# Substitutions in a minibinder against an HTH cro/C1-type domain-containing protein

The target was an HTH cro/C1-type domain-containing protein.

Target sequence: MYTIVDDIDQRIGARIRAERERRGWSLTDLARQSGVSRAMIHKIERGESSPTATSLAKLAGAFNLTMSALLALAELAEGRLLRADDQPVWVDPQSGYVRRHVSPKSVSPLTLVEIDLPPGAEIPMPASAYLQMQQLIWVLDGELVFVEGGEPQRLRAGDCLEVGPPGDCVFRNDGRASCKYAVIVLRKP

Starting minibinder sequence: GLEFVKEKTEEDEDYKVTIYKYRDPKRNNRRYYIIYAIDKDGNPIPSMQAFPFVQKIIDKLDQ

Predicted complex (target, then binder):
Amino acid sequence: MYTIVDDIDQRIGARIRAERERRGWSLTDLARQSGVSRAMIHKIERGESSPTATSLAKLAGAFNLTMSALLALAELAEGRLLRADDQPVWVDPQSGYVRRHVSPKSVSPLTLVEIDLPPGAEIPMPASAYLQMQQLIWVLDGELVFVEGGEPQRLRAGDCLEVGPPGDCVFRNDGRASCKYAVIVLRKP
Amino acid sequence: GLEFVKEKTEEDEDYKVTIYKYRDPKRNNRRYYIIYAIDKDGNPIPSMQAFPFVQKIIDKLDQ
Repeated sequence: MYTIVDDIDQRIGARIRAERERRGWSLTDLARQSGVSRAMIHKIERGESSPTATSLAKLAGAFNLTMSALLALAELAEGRLLRADDQPVWVDPQSGYVRRHVSPKSVSPLTLVEIDLPPGAEIPMPASAYLQMQQLIWVLDGELVFVEGGEPQRLRAGDCLEVGPPGDCVFRNDGRASCKYAVIVLRKP
Repeated sequence: GLEFVKEKTEEDEDYKVTIYKYRDPKRNNRRYYIIYAIDKDGNPIPSMQAFPFVQKIIDKLDQ
């Protein structure tokens, strides 16, 4: 069964609304930021009008996106909900590290990943692997040792640690059971 | 099990990375990436050390 929400105009409209709402903007605010009339924005968001290339470029510009980036985001079927069976998995055979990307691809500055780190695994991470972002480590099961600035910190299930400034660090599981933890990343605009 | 989709190998000045993309037909074709990384000396390393480069390759595989 197919729904009307698979229409490209509906997907473009939904993405524009998501970008506006993420910023706390009214239709009037977006009109001011983009130079596209409030009435036209309203129609575009409802999928009732196909945006011209000019209007789309102005709207993307208001969001600090290129037109092609906005269209690419609009083509993602994920929206705000990403079902578990759609969450991609990254497997590293060298260490046994398994990473699942939990959060949907969106304009949201938040990313959530879940990691399974097997017993005895050690992942040294260079400072360059941490971009301009803030991170939390939240241990869900087992134990994790996080080494930052040469100082080990043992995190048990339920513990949450805010990662400090970028520096070389190590994630390791010194235990005899798998460790599961989440990483919450806030990307600055 | 998992069904093979495609693979890609790329190298920059620091790393050589090979990614095998699979899908799980039992779980809505959920994407799996099996990622092998070696450093410039040819030694296997955890792929997360090359995170930005690995992510770039994944993005190309998904195009």

All structures and effects reported here came from computationally predicting and scoring the interface, and none was measured.

## 1. Tyr33→Phe and Pro44→Asp

With Tyr33→Phe and Pro44→Asp in the binder, predicted affinity rose. Position 33, in the binder's third strand, kept its backbone hydrogen bonds to target Val89 and Val91, and the ring, now without a hydroxyl, settled against target Pro88 and Trp90. Loop residue 44 only grazed target Gln94 before and after. Better nonpolar packing was a plausible cause, although neither substitution was tested alone. Both were carried forward as the working design.

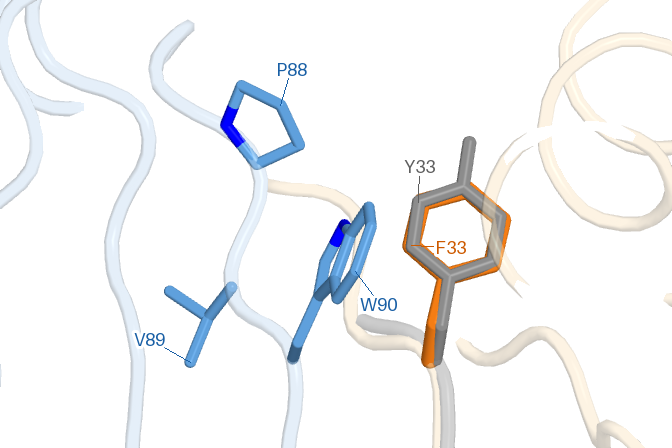
Tyr33→Phe, with the old side chain in gray, the new one in orange, and target Pro88, Val89 and Trp90 in blue. These views use one predicted model apiece and draw its polar contacts as dashes; a bond that most other predictions lack is treated as absent in the text.

## 2. Ile35→Thr

The Ile35→Thr mutant scored below the working design and was discarded. Isoleucine at this strand position had rested against target Trp90. Threonine still bonded to the backbone of target Val91 but lost the ring contact, suggesting that a polar side chain suited the indole poorly. Binder Ser47 also lost a hydrogen bond to target Asp92, and a new salt bridge from binder Asp59 to target Lys105 did not compensate.

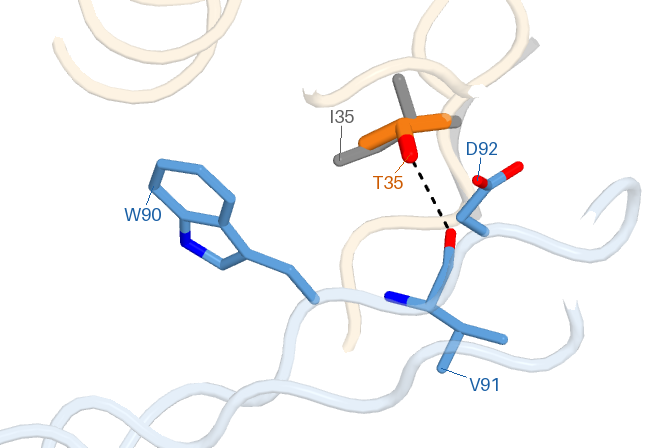
Ile35→Thr beside target Trp90, Val91 and Asp92.

## 3. Asp44→Glu

Asp44→Glu left predicted affinity essentially unchanged and was not adopted. Either acid only brushed target Gln94, so the extra methylene in this binder loop apparently found nothing useful to reach.

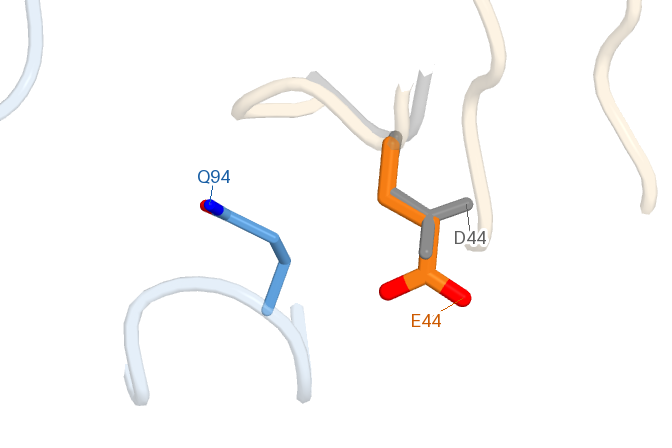
Asp44→Glu near target Gln94.

## 4. Gln55→Ser

The Gln55→Ser mutant scored about level with the working design, which kept glutamine. Shortening this side chain in the binder's helix nearly removed its contact with target Trp90, while binder Ser47 gained packing against target Asp92. The glutamine contact either mattered little or was offset.

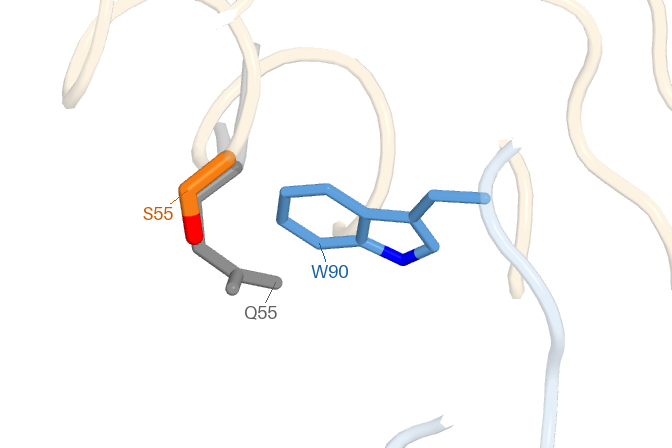
Gln55→Ser near target Trp90.

## 5. Ile34→Gly

Ile34→Gly was expected to reduce affinity greatly and was rejected. Isoleucine had extended from the binder's third strand onto target Val91 and Pro93, and the mutant could not be placed reliably on the target. Glycine removes the hydrophobic side chain and favors strands poorly, so both packing and backbone pairing may have suffered.

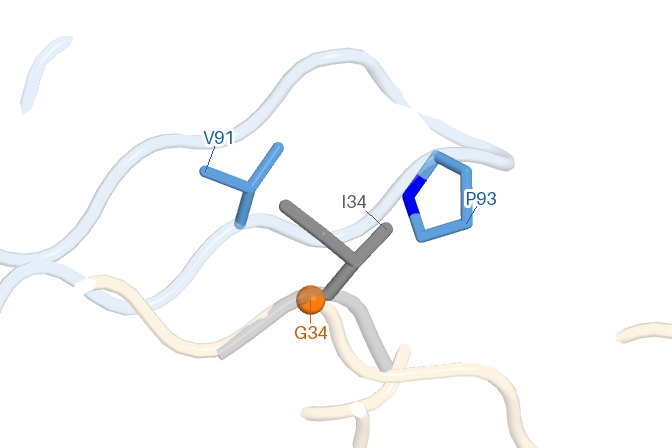
Ile34→Gly with target Val91 and Pro93.

## 6. Met48→Phe

Met48→Phe gave a poorer predicted binder, so methionine stayed. From the binder's helix, methionine had reached target Trp90, Tyr97, Ile123 and Met125. Phenylalanine retained all but Trp90. Both residues are hydrophobic, but a flexible chain probably followed this surface better than a rigid ring.

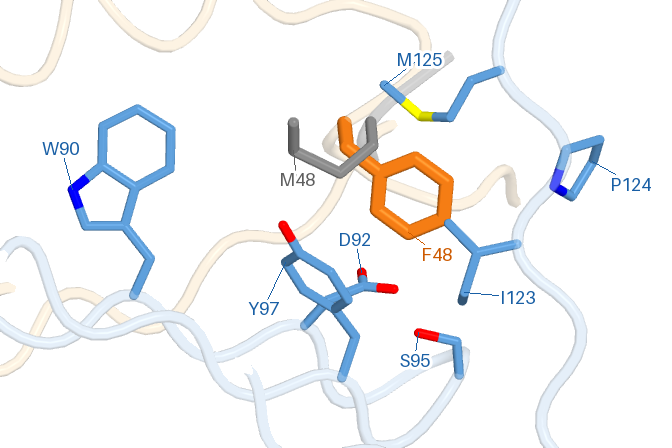
Met48→Phe among target residues including Trp90, Tyr97, Ile123 and Met125.

## 7. Arg27→Asn and Ser47→Thr

When Arg27→Asn was combined with Ser47→Thr, predicted affinity fell, and neither was kept. Neutral asparagine in the binder's loop gave up arginine's salt bridge to target Asp85. In the helix, threonine preserved serine's hydrogen bonds to target Asp92 and added packing there, but nearby binder Pro46 and Gln49 lost contact with target Gln94 and Pro124, respectively. Either the lost charge or the added methyl group could have been responsible.

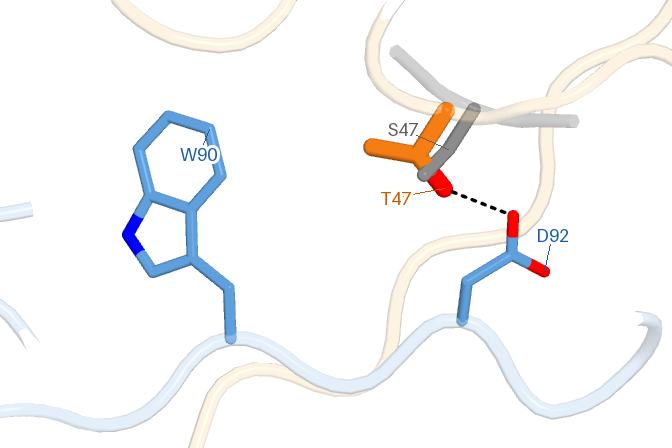
Ser47→Thr beside target Trp90 and Asp92.

## 8. Phe51→Trp

Phe51→Trp lowered predicted affinity sharply and was dropped. The larger ring on the binder's helix still met target Trp90 and Ala129 and also reached Arg99. However, binder Met48 lost target Trp90, and binder Phe33 lost target Pro88. The added bulk may have disturbed neighboring packing that was worth more than the new contact.

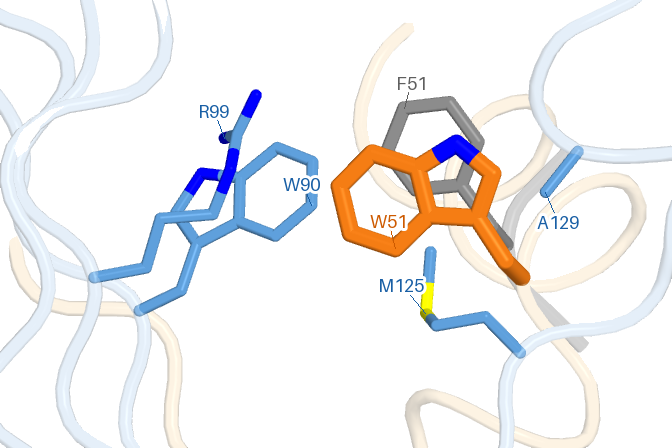
Phe51→Trp with target Trp90, Arg99, Met125 and Ala129.

## 9. Phe33→Glu and Pro46→Ile

The mutant carrying Phe33→Glu and Pro46→Ile scored far below the working design and was set aside. No dependable binding arrangement emerged. Glutamate introduced a charge where phenylalanine had covered target Pro88 and Trp90, while isoleucine removed the proline constraint from a loop lying against target Gln94 and Pro124. Either could have been damaging.

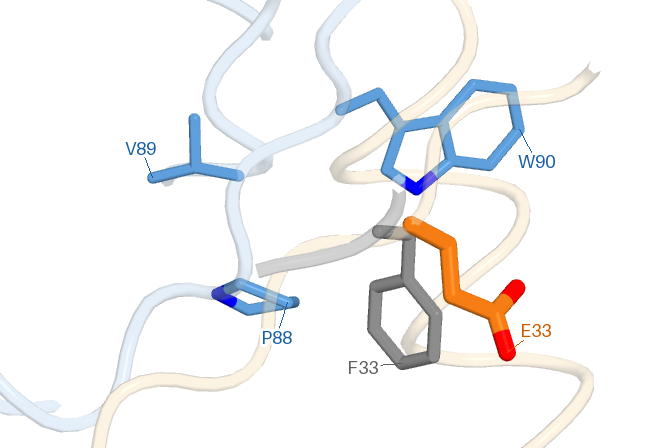
Phe33→Glu laid onto the earlier design's pose, with target Pro88, Val89 and Trp90.

## 10. Ile34→Leu and Val54→Pro

Together, Ile34→Leu and Val54→Pro made a much poorer predicted binder whose position on the target was uncertain, and neither was retained. Leucine altered the branching of the strand residue that had contacted target Val91 and Pro93. Proline, which lacks a backbone amide hydrogen, replaced a helical valine next to target Trp90. Helix disruption was a reasonable explanation, but leucine's share remained unknown.

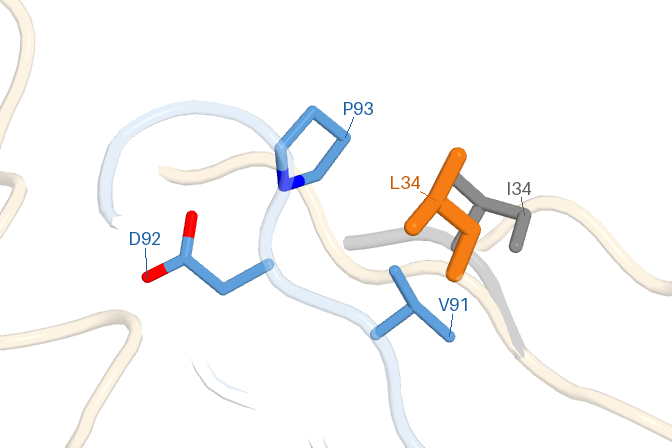
Ile34→Leu superimposed on the earlier design's pose, with target Val91, Asp92 and Pro93.

## 11. Arg30→Tyr and Ile35→Tyr

After Arg30→Tyr and Ile35→Tyr, predicted affinity fell steeply, and the pair was rejected. Binder Arg30 had formed a salt bridge with target Asp85 and a hydrogen bond to the backbone of target Ala84. Tyrosine lacked that charge, and at position 35 it may have been too large to lie beside target Trp90. No trustworthy complex was obtained to distinguish these possibilities.

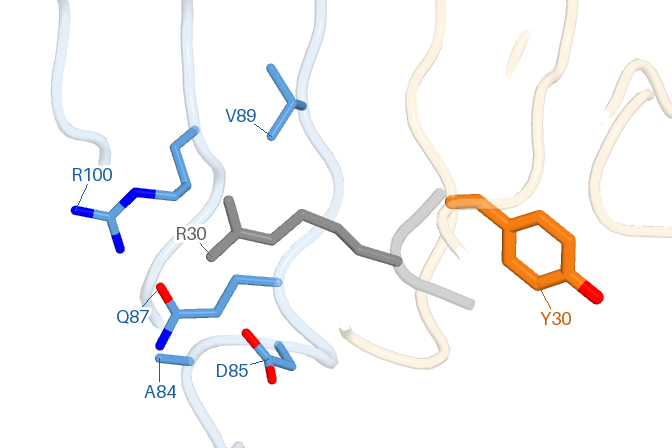
Arg30→Tyr laid onto the earlier design's pose, near target Ala84, Asp85, Val89 and Arg100.

## 12. Arg30→Gly

Arg30→Gly alone was expected to reduce affinity severely, and arginine was kept. This strand position lost its salt bridge to target Asp85, its hydrogen bond to target Ala84 and its packing against target Val89. Farther along, binder Phe33 and Ile34 lost target Pro88 and Val91, respectively. Arginine therefore appeared to anchor the strand despite the like charge of nearby target Arg100, although glycine's flexibility may have added to the loss.

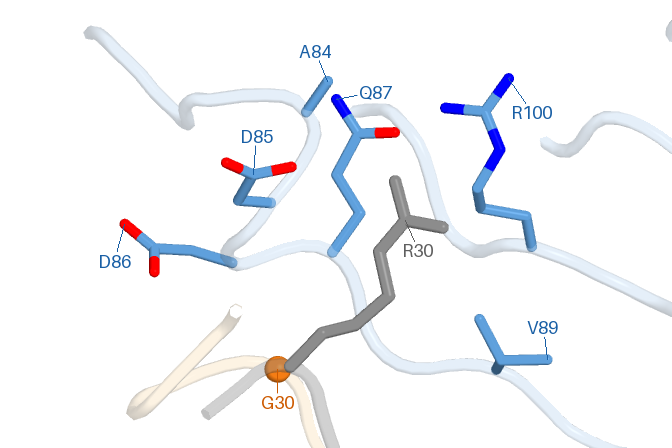
Arg30→Gly with target residues including Ala84, Asp85, Val89 and Arg100.

## 13. Ile35→Met and Met48→Phe

Combining Ile35→Met with Met48→Phe produced a far poorer predicted binder, which was discarded. Binder Met35 kept isoleucine's contacts with target Trp90 and Val91. Binder Phe48 now met target Asp92, Tyr97 and Arg99, abandoning Trp90, Ile123 and Met125. Because Met48→Phe alone had cost less, the longer, unbranched residue at 35 probably added to the disturbance.

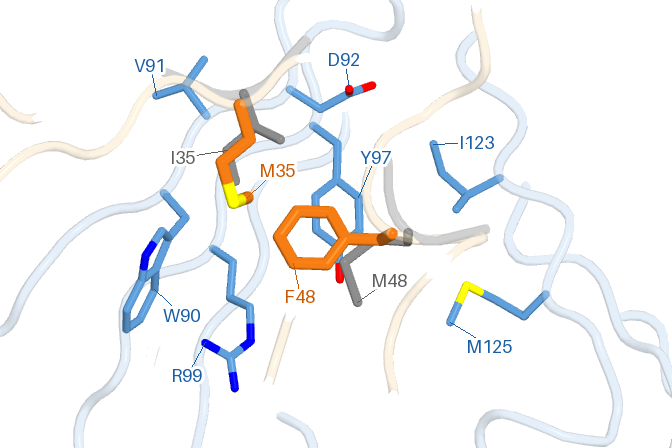
Met48→Phe and Ile35→Met among target residues including Trp90, Val91, Tyr97 and Arg99.

## 14. Gln49→Arg and Val54→Tyr

The helix substitutions Gln49→Arg and Val54→Tyr caused a large fall in predicted affinity and were not kept. Arginine only skimmed target Pro124, where glutamine had rested, and tyrosine found no lasting contact to replace valine's with target Trp90. Binder Met48 and Phe51 also lost Trp90, suggesting that one or both substitutions had shifted the helix.

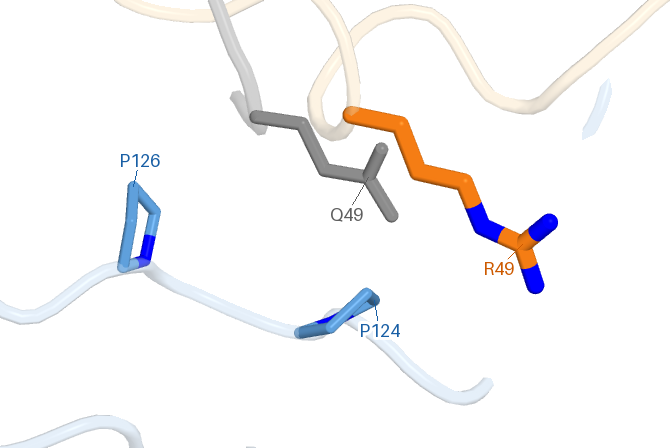
Gln49→Arg near target Pro124 and Pro126.

## 15. Phe33→Val

The Phe33→Val mutant scored far below the working design, so phenylalanine remained. Valine maintained backbone pairing with target Val89 and Val91 and still touched target Trp90, but no longer reached Pro88. Binder Arg31 also lost its hydrogen bond to the backbone of target Asp86. Hydrophobicity alone seemed insufficient here without the reach of a ring.

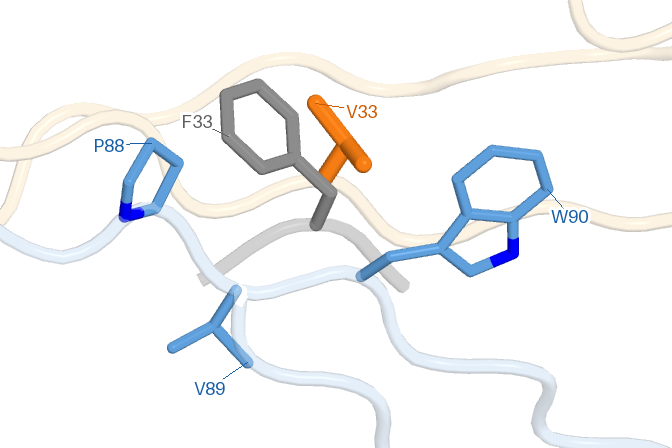
Phe33→Val beside target Pro88, Val89 and Trp90.

## 16. Ile35→Val

Ile35→Val was expected to enhance affinity and entered the working design. Valine, one carbon smaller but still nonpolar and β-branched, preserved the contact with target Trp90 and the backbone bond to target Val91. Binder Ser47 gained packing and a hydrogen bond with Trp90, and binder Gln49 bonded to the backbone of target Pro124, though some contacts disappeared, including binder Phe33's with Trp90. The smaller side chain may have let the helix seat better without introducing threonine's polarity.

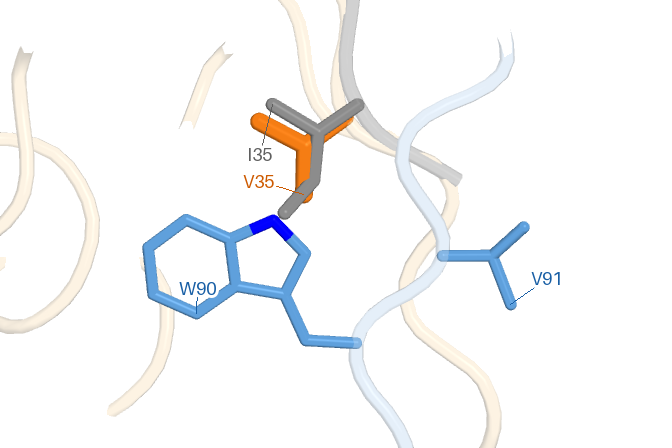
Ile35→Val beside target Trp90 and Val91.

## 17. Tyr36→Leu and Ile58→Arg

With Tyr36→Leu and Ile58→Arg, predicted affinity fell markedly, and both were dropped. Leucine kept the binder strand's contact with target Pro93. Arginine in the helix still touched target Trp90 but brought a positive charge close to target Arg99, and binder Ser47 lost its hold on Trp90. Repulsion was a plausible cause, although removing the tyrosine ring could also have mattered.

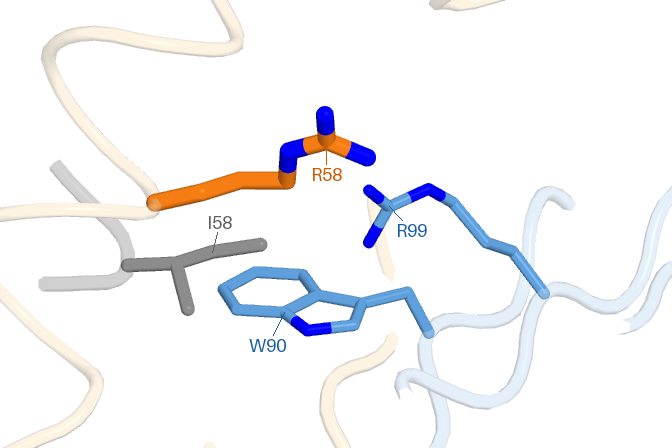
Ile58→Arg with target Trp90 and Arg99.

## 18. Arg27→Tyr and Arg31→Asn

Arg27→Tyr with Arg31→Asn yielded a much poorer predicted binder and was not adopted. In the loop, tyrosine lay against target Asp85, which arginine had only grazed in the working design. In the strand, asparagine stayed paired with target Val89 but lost the hydrogen bond to the backbone of target Asp86. Binder Arg30 also lost its bonds to target Ala84 and Asp85. Removing positive charge near this acidic patch may have been costly, but neither substitution was isolated.

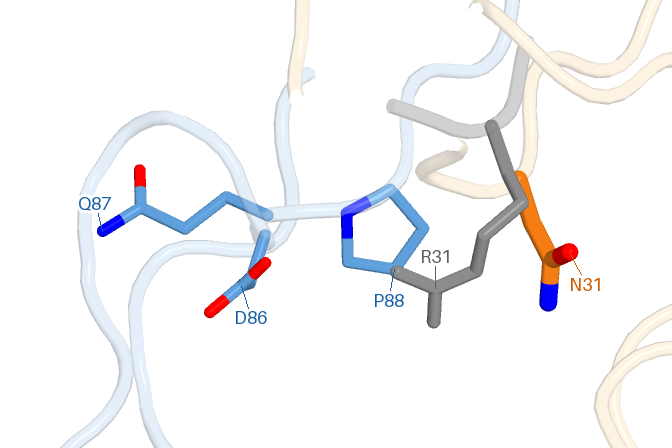
Arg31→Asn near target Asp86, Gln87 and Pro88.

## The final design and what the predictions favored

The best design carried Tyr33→Phe, Ile35→Val and Pro44→Asp, and its predicted affinity was far above that of the starting minibinder.

Final sequence: GLEFVKEKTEEDEDYKVTIYKYRDPKRNNRRYFIVYAIDKDGNDIPSMQAFPFVQKIIDKLDQ

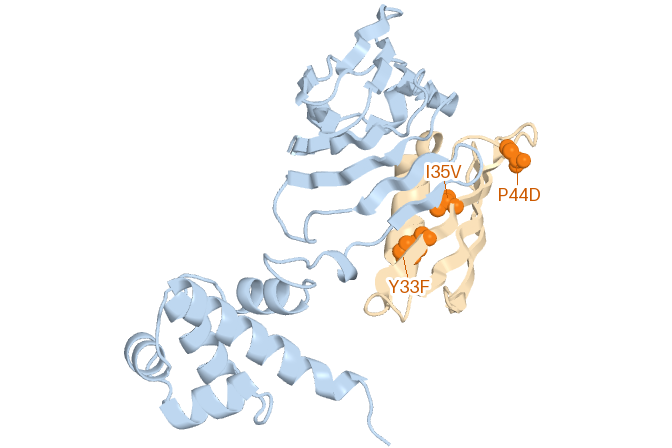
The final complex, with the target in pale blue, the binder in pale orange and the side chains that differ from the start as orange spheres.

The predictions favored a binder strand paired through its backbone with target Val89 and Val91. Its preferred side chains were arginine at 30 for target Ala84 and Asp85, phenylalanine at 33 to reach target Pro88, isoleucine at 34 over target Val91 and Pro93, and a small, nonpolar, branched residue at 35 against target Trp90.

In the binder's helix, they favored flexible methionine at 48 and phenylalanine over tryptophan at 51, both contacting target Trp90. Support for binder Arg31, Ser47, Gln49, Val54 and Ile58 was less direct, resting on contacts and paired substitutions. Positions 44 and 55 tolerated the single substitutions tried.

The predictions disfavored glycine in the pairing strand, a shortened side chain at 33, polarity at 35 and extra bulk around target Trp90. Paired substitutions also cautioned against proline at 54, positive charge beside target Arg99, and the loss of arginines facing target Asp85 and Asp86.